# Reading an interface, swap by swap: a minibinder for a KTSC domain

The surface our binder covers is mostly β-strand, flanked by loops and a short stretch of helix. It belongs to a KTSC domain-containing protein from Eubacterium, and it mixes acidic side chains with exposed aromatic rings and a few basic residues. The binder is a helical miniprotein of 92 residues.

Target sequence: MVDICVVKRMLSEKYKIYNDKTKLCITQNIEVEFLENEITIMCWDFEYVYYSFDYRSEKEMFESINSFIETLIDRPVKIKEYYYKNKLYKRTLNQQDDKGVWKKIGSSKRFSIIFKRKNIKMVEKIFKNKKEERYECYIEGKR

Starting binder: MSIIERLAARLESFEKRLRRLLDRIENGEDDEYAMERQMRRAVRLQRLLRRYGGYRNPEIRRILADIQPLVIRIFGRRYSRREILRYLGFYI

A model of the two together, with the target as the first chain:
């Protein structure tokens, strides 16, 4: 059975963060939280859950988690925020692959009541190389 | 470990998350993002329960009985009973 404390130690050694708390702050936008049977990556207010019982070994669990964390650090990340009548109704987390193509890796929607064909404002926030580069792009959907 | 056993374990983990969140709320914390994260986790778990017939399993039903009052107590502060049933309807 995978021991969460062992995986935490592996992540602590990798990122040189040593504390006895249940949370590791890898970057200001990437946090890892440890509970009895799960490790949760919180990034730009998105959540990715890894369960100890889904893995055969601590090494397997660590590699899955760390591989994802490394892509969040090493690749450009784009947050798209969608507004209808100035009210946020959808966010997406996007990551640029090796070919420069943006791939959606997460999505979050408020309870659906949205007219989606016009008057939608979209704002993009792009994060590169541990630096935040903020680009506010307005797409006025006149149809 | 079977799909149903893993799903029961996920639900137990979710219950622990809800109890921690409720404790924070009762101590006066207001973390809108934490509530939305748990709401999205609830929706995902409901989808899995329907897909794999989890609602028929006695152990899962027992765990859901423990989860239901937590969902109502946590999310009733921000959402109507109708919204909770529509999006978070863990067997009410």
């Amino acid at each position: 059975m995978v021991d969460i404390c062992v995986v935490k130690r592996m992540l602590s050694e990798k990122y040189k963060i040593y504390n006895d708390k249940t949370k590791l702050c890898i970057t200001q936008n990437i946090e890892v939280e440890f509970l009895e049977n799960e490790i949760t990556i919180m990034c730009w207010d998105f959540e990715y859950v890894y369960y100890s019982f889904d893995y055969r070994s601590e090494k397997e669990m660590f590699e899955s988690i760390n591989s994802f964390i490394e892509t969040l650090i090493d690749r450009p990340v784009k947050i798209k925020e969608y507004y209808y009548k100035n009210k946020l109704y959808k966010r997406t987390l996007n990551q640029q692959d090796d070919k420069g193509v943006w791939k959606k890796i997460g999505s979050s929607k408020r309870f659906s009541i949205i007219f989606k064909r016009k008057n939608i404002k979209m704002v993009e926030k792009i994060f590169k190389n541990k630096k935040e580069e903020r680009y506010e792009c307005y797409i006025e959907g006149k149809r | 470990m079977s799909i149903i056993e893993r799903l029961a374990a996920r639900l137990e983990s979710f219950e622990k998350r809800l109890r921690r969140l409720l404790d924070r709320i009762e101590n006066g914390e207001d973390d809108e993002y934490a509530m939305e994260r748990q709401m999205r986790r609830a929706v995902r778990l409901q989808r899995l329960l329907r897909r794999y017939g989890g609602y028929r399993n006695p152990e899962i039903r027992r765990i859901l009985a423990d989860i239901q009052p937590l969902v109502i107590r946590i999310f009733g502060r921000r959402y109507s009973r109708r919204e909770i049933l529509r999006y978070l309807g863990f067997y009410i």

All structures and outcomes here are model predictions that no experiment has checked. Each variant is built on the best design so far, called the working design, and compared with it.

## 1. G89D

Problem: Binder G89 sits in a loop and has no steady contact with the target. What is the expected effect of G89D on binding?

Solution: Binding likely improves, and G89D joins the working design. The aspartate makes no lasting contact either, but binder R40 now packs on target F111 and binder R44 forms a salt bridge with target E47. Any benefit seems indirect.

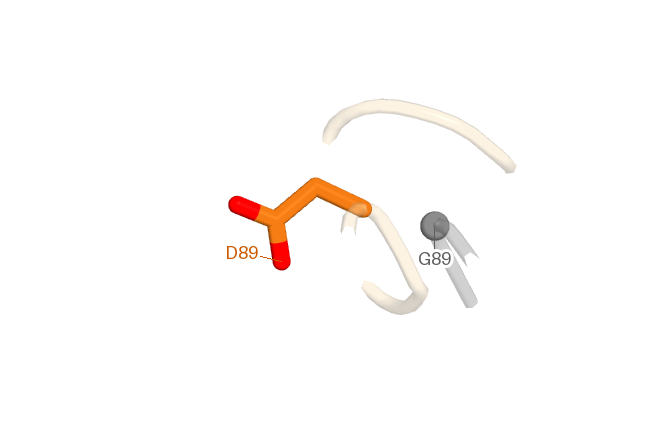
G89D, with no target residue near enough to draw; close-ups show old side chains in gray, new ones in orange and target residues in blue. These views use one predicted model apiece and draw its polar contacts as dashes; the text counts only contacts that most of the models share.

## 2. E36Y

Problem: Binder E36, on helix 2, lies against target R110 and F111 and forms a salt bridge with R110. True or false: E36Y weakens predicted binding.

Solution: True, so the working design stays. Tyrosine packs on R110 and hydrogen-bonds to it, but offers no negative charge, which probably matters beside an arginine. The new contacts of binder R40 and R44 also disappear.

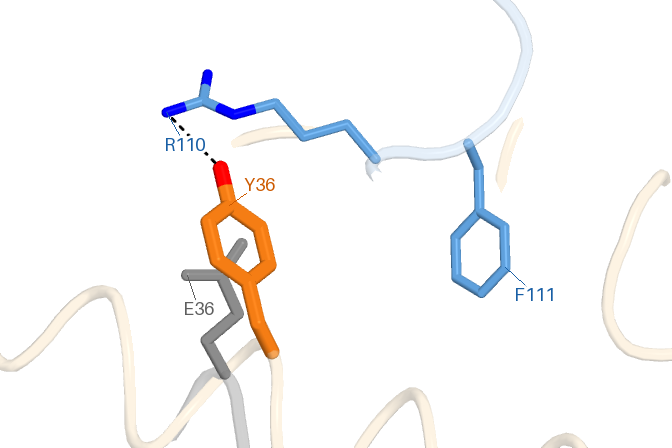
E36Y beside target R110 and F111.

## 3. A9S/E36Q

Problem: Binder A9, on helix 1, rests on target F53, while binder E36 pairs with target R110. Is predicted binding worse or better with A9S/E36Q?

Solution: Worse. Serine still meets F53, but glutamine only grazes target K109, R110 and F111. Losing the salt bridge is a plausible cause, though the serine may share the blame.

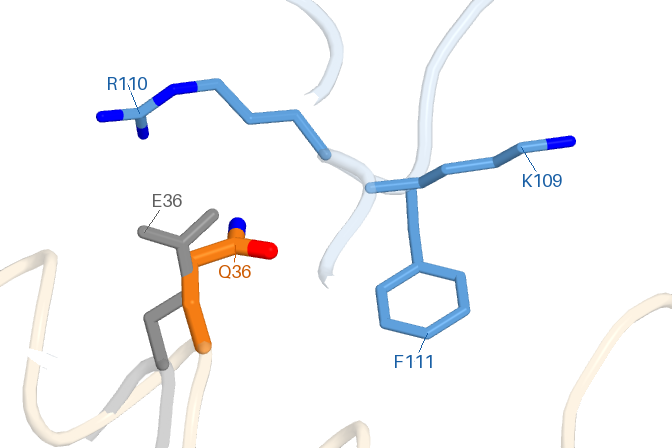
E36Q near target K109, R110 and F111.

## 4. R20T

Problem: Binder R20, on helix 1, packs against target L35. How should R20T affect binding?

Solution: It is predicted to impair it greatly. Threonine makes no steady contact. Arginine's long hydrocarbon stem can cover a leucine, and a short, branched side chain probably cannot reach.

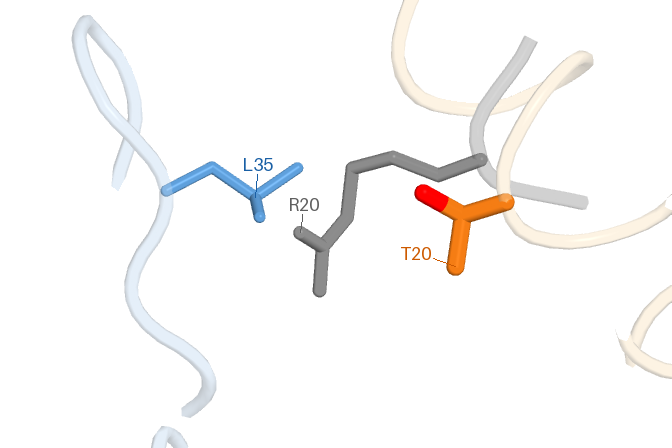
R20T and target L35.

## 5. M1I/R10N/Y87H

Problem: Binder M1 touches target F53. Binder R10 packs on target Y51 and F53 and pairs with D54, while binder Y87 lies on target F111 and hydrogen-bonds to its backbone. True or false: M1I/R10N/Y87H lowers predicted affinity.

Solution: True, and by a lot. The model finds no reliable placement for the binder, so there are no new contacts to read. Disturbing both aromatic patches at once may be too much.

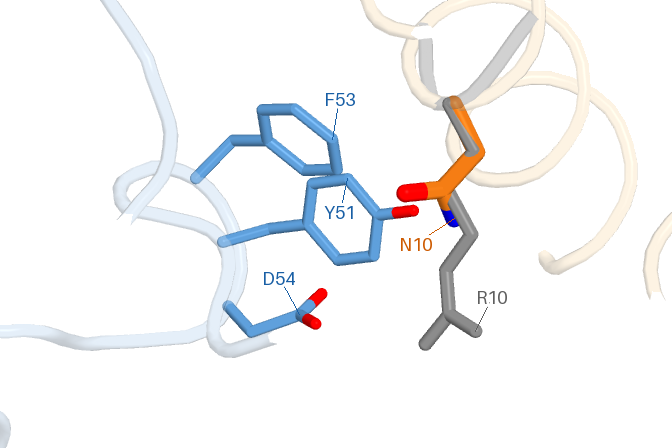
R10N near target Y51, F53 and D54, with the variant overlaid on the earlier pose.

## 6. E36Y/Y91M

Problem: Binder E36 pairs with target R110, whereas binder Y91, in a loop, has no steady target contact. Does E36Y/Y91M make modelled binding worse or better?

Solution: Far worse. Y36 merely packs on R110, M91 finds no partner, and binder R40 leaves target F111. The drop exceeds that for E36Y alone, although no contact at position 91 explains why.

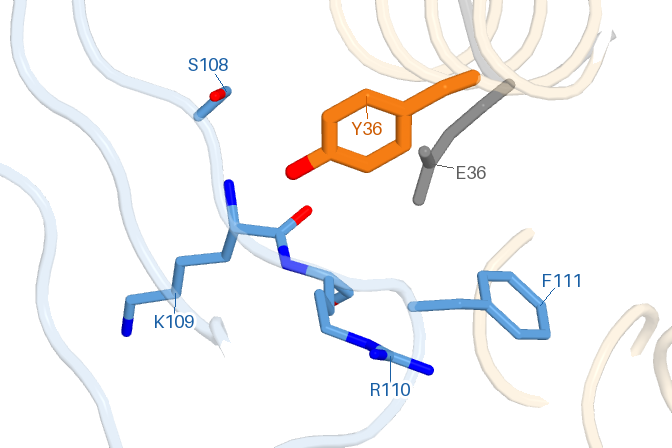
E36Y beside target S108, K109, R110 and F111.

## 7. R6I/R17M/E36D

Problem: On helix 1, binder R6 brushes target F53 and D54. Binder R17 forms salt bridges with target E33 and E38, hydrogen-bonds to T40 and packs on L35. Binder E36 pairs with target R110. What do you expect from R6I/R17M/E36D?

Solution: Predicted binding is much weaker, and the binder's position becomes uncertain. Removing positive charges that face acids could hurt, as could shortening the glutamate, but these effects cannot be separated.

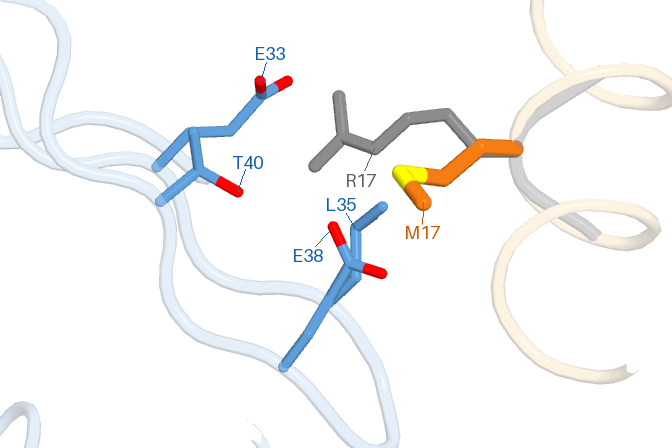
R17M near target E33, L35, E38 and T40, with the variant overlaid on the earlier pose.

## 8. A9L/R17K

Problem: Binder A9 touches target F53, and binder R17 reaches target E33, L35, E38 and T40. True or false: A9L/R17K reduces predicted binding.

Solution: False; predicted binding improves, and both swaps enter the working design. Leucine packs on F53 while binder M1 lets go of it. Lysine keeps the E33 salt bridge and L35 contact, and binder R20 gains contacts with target T22 and the F34 backbone. Binder R24 also comes near the like-charged target K23. Leucine plausibly covers the ring better than alanine, but neither swap is tested alone.

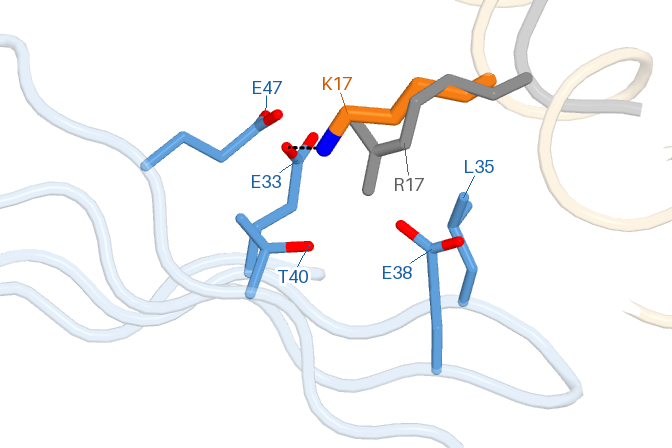
R17K among target E33, L35, E38, T40 and E47.

## 9. R41V

Problem: Binder R41, on helix 2, forms salt bridges with target E38 and E47 and packs on V49. Is computed binding worse or better with R41V?

Solution: Much worse. Valine hardly reaches E47. Binder K17 turns from target E33 toward E38, T40 and E47, and binder R10 loses its bridge to target D54. The acids seem to need a long, positive side chain, and borrowing K17 does not appear to compensate.

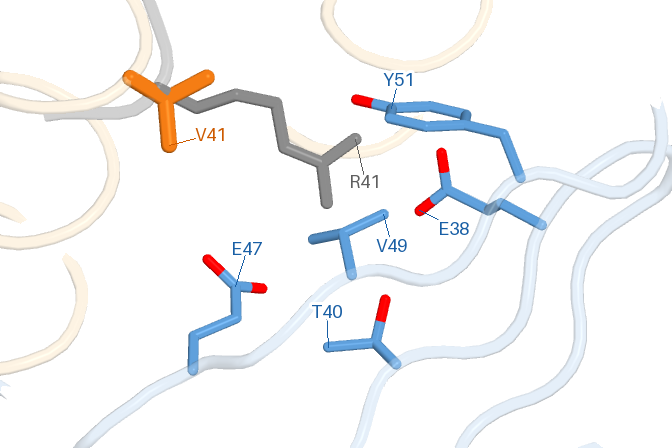
R41V facing target E38, T40, E47, V49 and Y51.

## 10. L9K/Y87E

Problem: Binder L9 packs on target F53. Binder Y87, on helix 4, contacts both the side chain and backbone of target F111. What is the likely outcome of L9K/Y87E?

Solution: Binding is likely impaired. Both new residues still touch their phenylalanines, but the hydrogen bond to the F111 backbone goes. Binder R40 also trades F111 for the backbone of target D45. Charged side chains are probably poorer covers for these greasy rings.

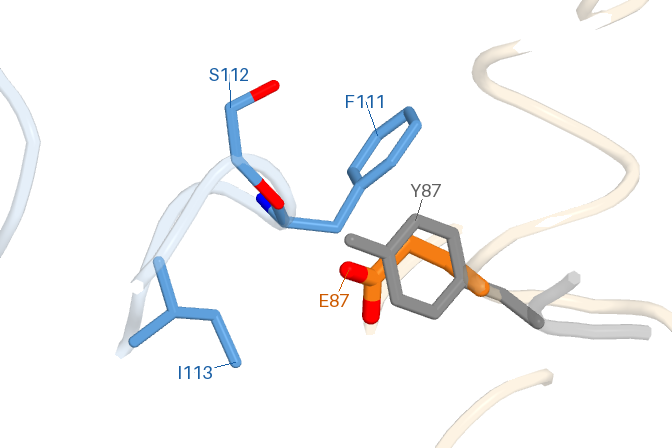
Y87E beside target F111, S112 and I113.

## 11. E83A

Problem: Binder E83, on helix 4, has no lasting contact with the target. True or false: E83A costs predicted affinity.

Solution: True. Alanine makes no steady contact either, yet binder R20 loses its hydrogen bond to the target F34 backbone and binder R40 slips off target F111. Nothing at position 83 itself explains this.

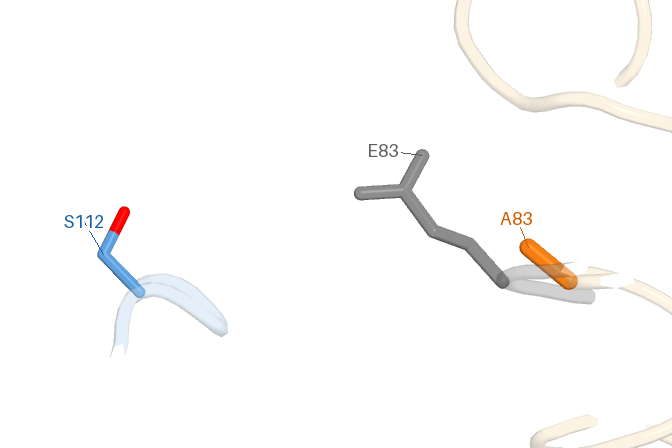
E83A near target S112.

## 12. K16Y/M39I/R41N

Problem: Binder K16 pairs with target E36, binder M39 packs on target F111, and binder R41 bridges target E38 and E47. Worse or better with K16Y/M39I/R41N?

Solution: Far worse in the prediction, and the binder shifts on the target. Y16 lies on target L35, I39 stays on F111, and N41 hydrogen-bonds to E47. Binder K17 again swings toward E38 and E47. The resemblance to R41V suggests that the missing arginine contributes.

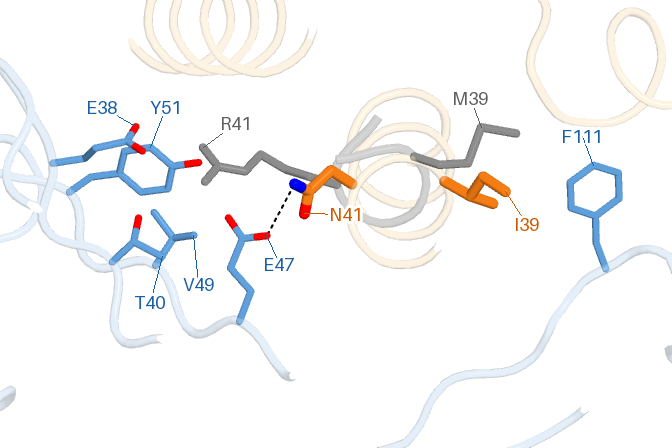
R41N and M39I with target E38, T40, E47, V49, Y51 and F111.

## 13. R40Q/R41I

Problem: Binder R40 packs on target S108 and F111, while its neighbor R41 meets target E38, E47 and V49. What should R40Q/R41I do to binding?

Solution: It is expected to weaken it sharply. Q40 touches target F46 and S108. I41 keeps the V49 contact but cannot form salt bridges, and binder K17 and R37 take up the vacated acids. Packing alone apparently cannot stand in for R41, though the swap at 40 may also count.

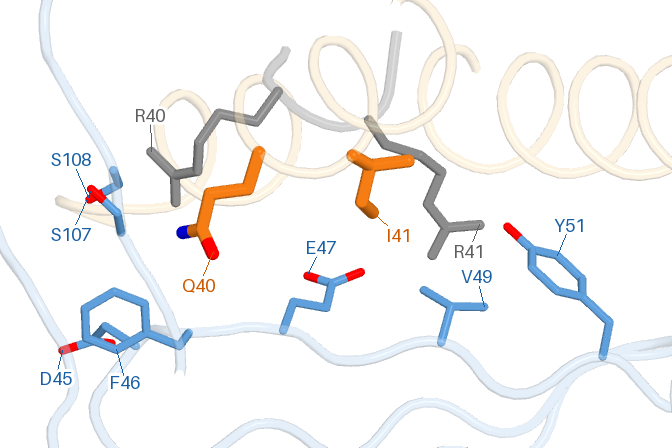
R40Q and R41I with target D45, F46, E47, V49, Y51, S107 and S108.

## 14. K17N/Y33A/M39E

Problem: Binder K17 meets target E33 and L35, binder Y33 packs on target D45, and binder M39 lies on target F111. True or false: K17N/Y33A/M39E lowers modelled affinity.

Solution: True, by a wide margin. N17 hydrogen-bonds to target E38, while A33 and E39 have no steady partners. Binder R20 and R37 find new salt bridges, but these probably cannot repay the combined loss of charge pairing and packing.

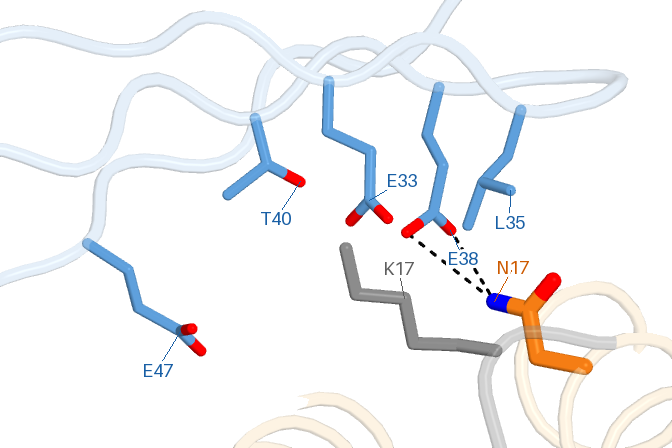
K17N among target E33, L35, E38, T40 and E47.

## 15. R40M/V43R/N57D

Problem: Binder R40 touches target S108 and F111, binder V43 touches F111 too, and binder N57 sits in a loop without steady target contact. Is predicted binding worse or better with R40M/V43R/N57D?

Solution: Better, and all three swaps are carried forward. M40 packs on S108, while R43 and D57 make no lasting contact. Binder E36 gains a salt bridge to target R91 and a hydrogen bond to S108, and binder Y33 packs on R91. Binder R20 lets go of target T22 and F34. The richer network around binder E36 may explain the gain, but no single swap can claim it.

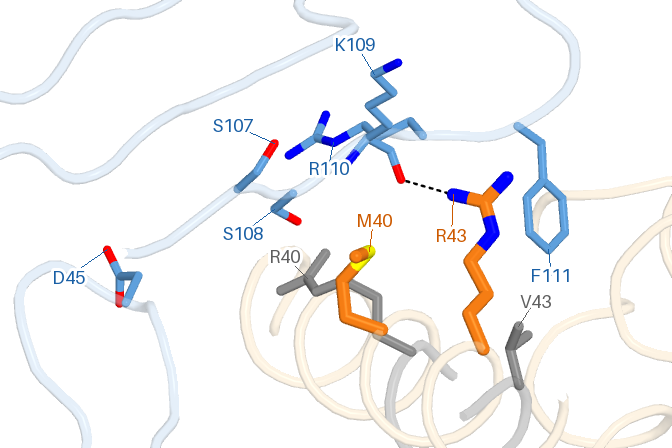
R40M and V43R with target D45, S107, S108, K109, R110 and F111.

## 16. E36Y

Problem: Binder E36 now bridges target R91 and R110 and hydrogen-bonds to S108. What is the expected effect of E36Y in this setting?

Solution: Binding is likely weaker. Tyrosine packs on R110 and hydrogen-bonds to it, but gives up R91 and S108. A site between arginines seems best served by an acid.

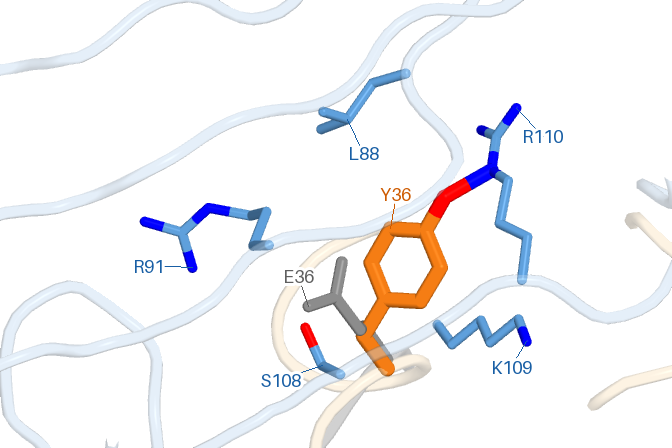
E36Y with target L88, R91, S108, K109 and R110.

## 17. E36Y/Y91M

Problem: Binder E36 holds target R91, S108 and R110, while binder Y91 still has no steady partner. True or false: E36Y/Y91M weakens predicted binding.

Solution: True. Y36 only packs on R110, and M91 stays unengaged. Binder R6, Y33 and R37 lose their packing on target F53, R91 and F46, respectively. The missing negative charge is again the likeliest cause.

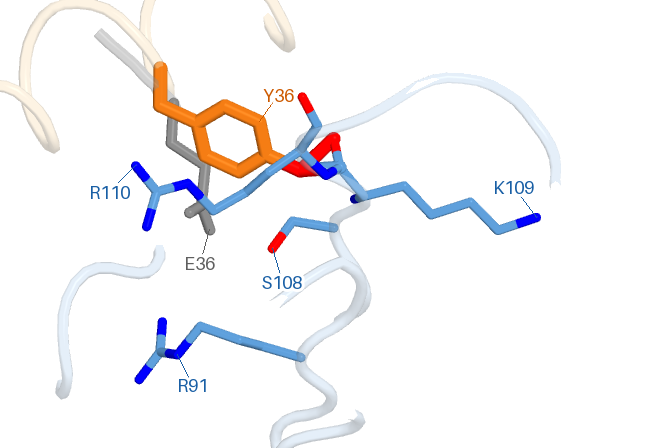
E36Y beside target R91, S108, K109 and R110.

## 18. R10Q/E36P/R43I

Problem: Binder R10 covers target Y51 and F53 and pairs with D54. Binder E36 bridges target R91 and R110, and binder R43 has no steady contact. Does R10Q/E36P/R43I leave computed binding worse or better?

Solution: Far worse. Q10 keeps the aromatic packing but loses the salt bridge, and neither P36 nor I43 engages the target. Charge pairs vanish on both helices, and proline may also distort helix 2.

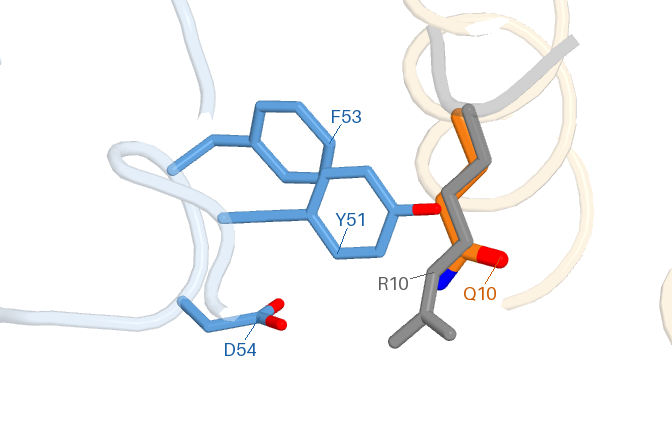
R10Q against target Y51, F53 and D54.

## 19. R6E/L9W/Y87W

Problem: Binder R6 packs on target F53, hydrogen-bonds to its backbone and pairs with D54. Binder L9 also lies on F53, and binder Y87 on target F111. What do you predict for R6E/L9W/Y87W?

Solution: Binding is likely much impaired, and the model cannot settle on a trustworthy pose. Glutamate may repel D54 and the tryptophans may crowd the phenylalanines, but both explanations are conjecture.

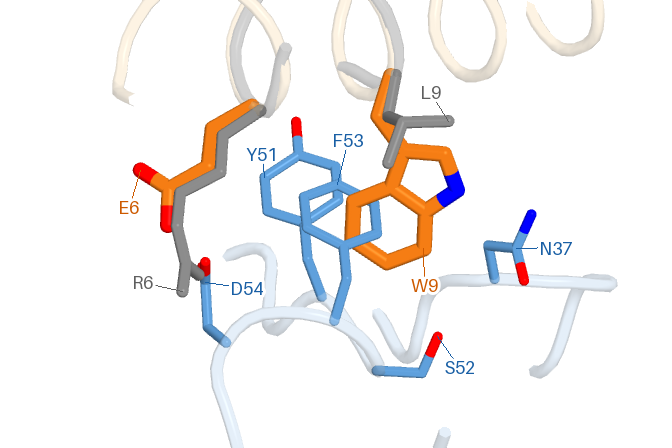
R6E and L9W near target N37, Y51, S52, F53 and D54, with the variant overlaid on the earlier pose.

## What this target wants

The best design is variant 15, which carries A9L/R17K/R40M/V43R/N57D/G89D. It is predicted to bind far better than the starting design, with a confidently modelled interface.

Final binder: MSIIERLALRLESFEKKLRRLLDRIENGEDDEYAMERQMMRARRLQRLLRRYGGYRDPEIRRILADIQPLVIRIFGRRYSRREILRYLDFYI

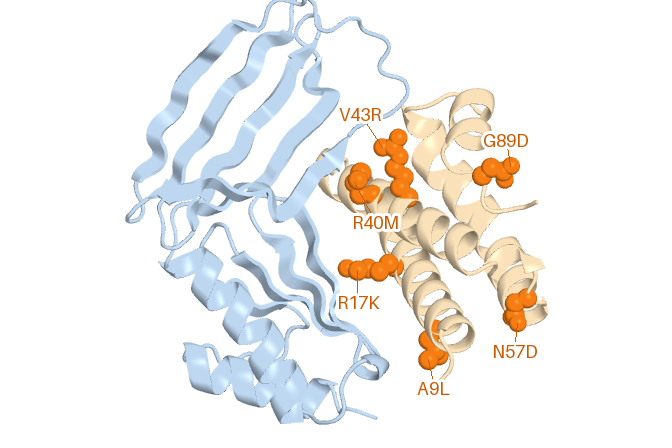
The final complex, with the target in pale blue, the binder in pale orange and the side chains that differ from the start as orange spheres.

The predictions favor long, positive side chains along the target's acidic face. Binder R41 bridges target E38 and E47, and every variant replacing it fares far worse. Binder R6 and R10 serve target D54, K16 serves target E36, K17 serves target E33, and R37 serves target D45. Position 20 appears to need arginine's reach to cover target L35.

At the target's basic patch, the preference reverses. Binder E36 sits between target R91 and R110, supported by binder E32 and Y33, and no variant that replaces this glutamate matches its working design.

The exposed rings appear to favor hydrophobic cover: binder L9 on target F53, and binder M39, Y79, Y87 and L88 on target F111. Evidence for individual residues here is softer, since the swaps come in groups.

The predictions argue against neutralizing binder positions 36 and 41, shortening position 20, or placing new charges against the phenylalanines. They also caution against assuming that residues outside the interface are free to change, since G89D helps and E83A hurts modelled binding without either making a steady target contact.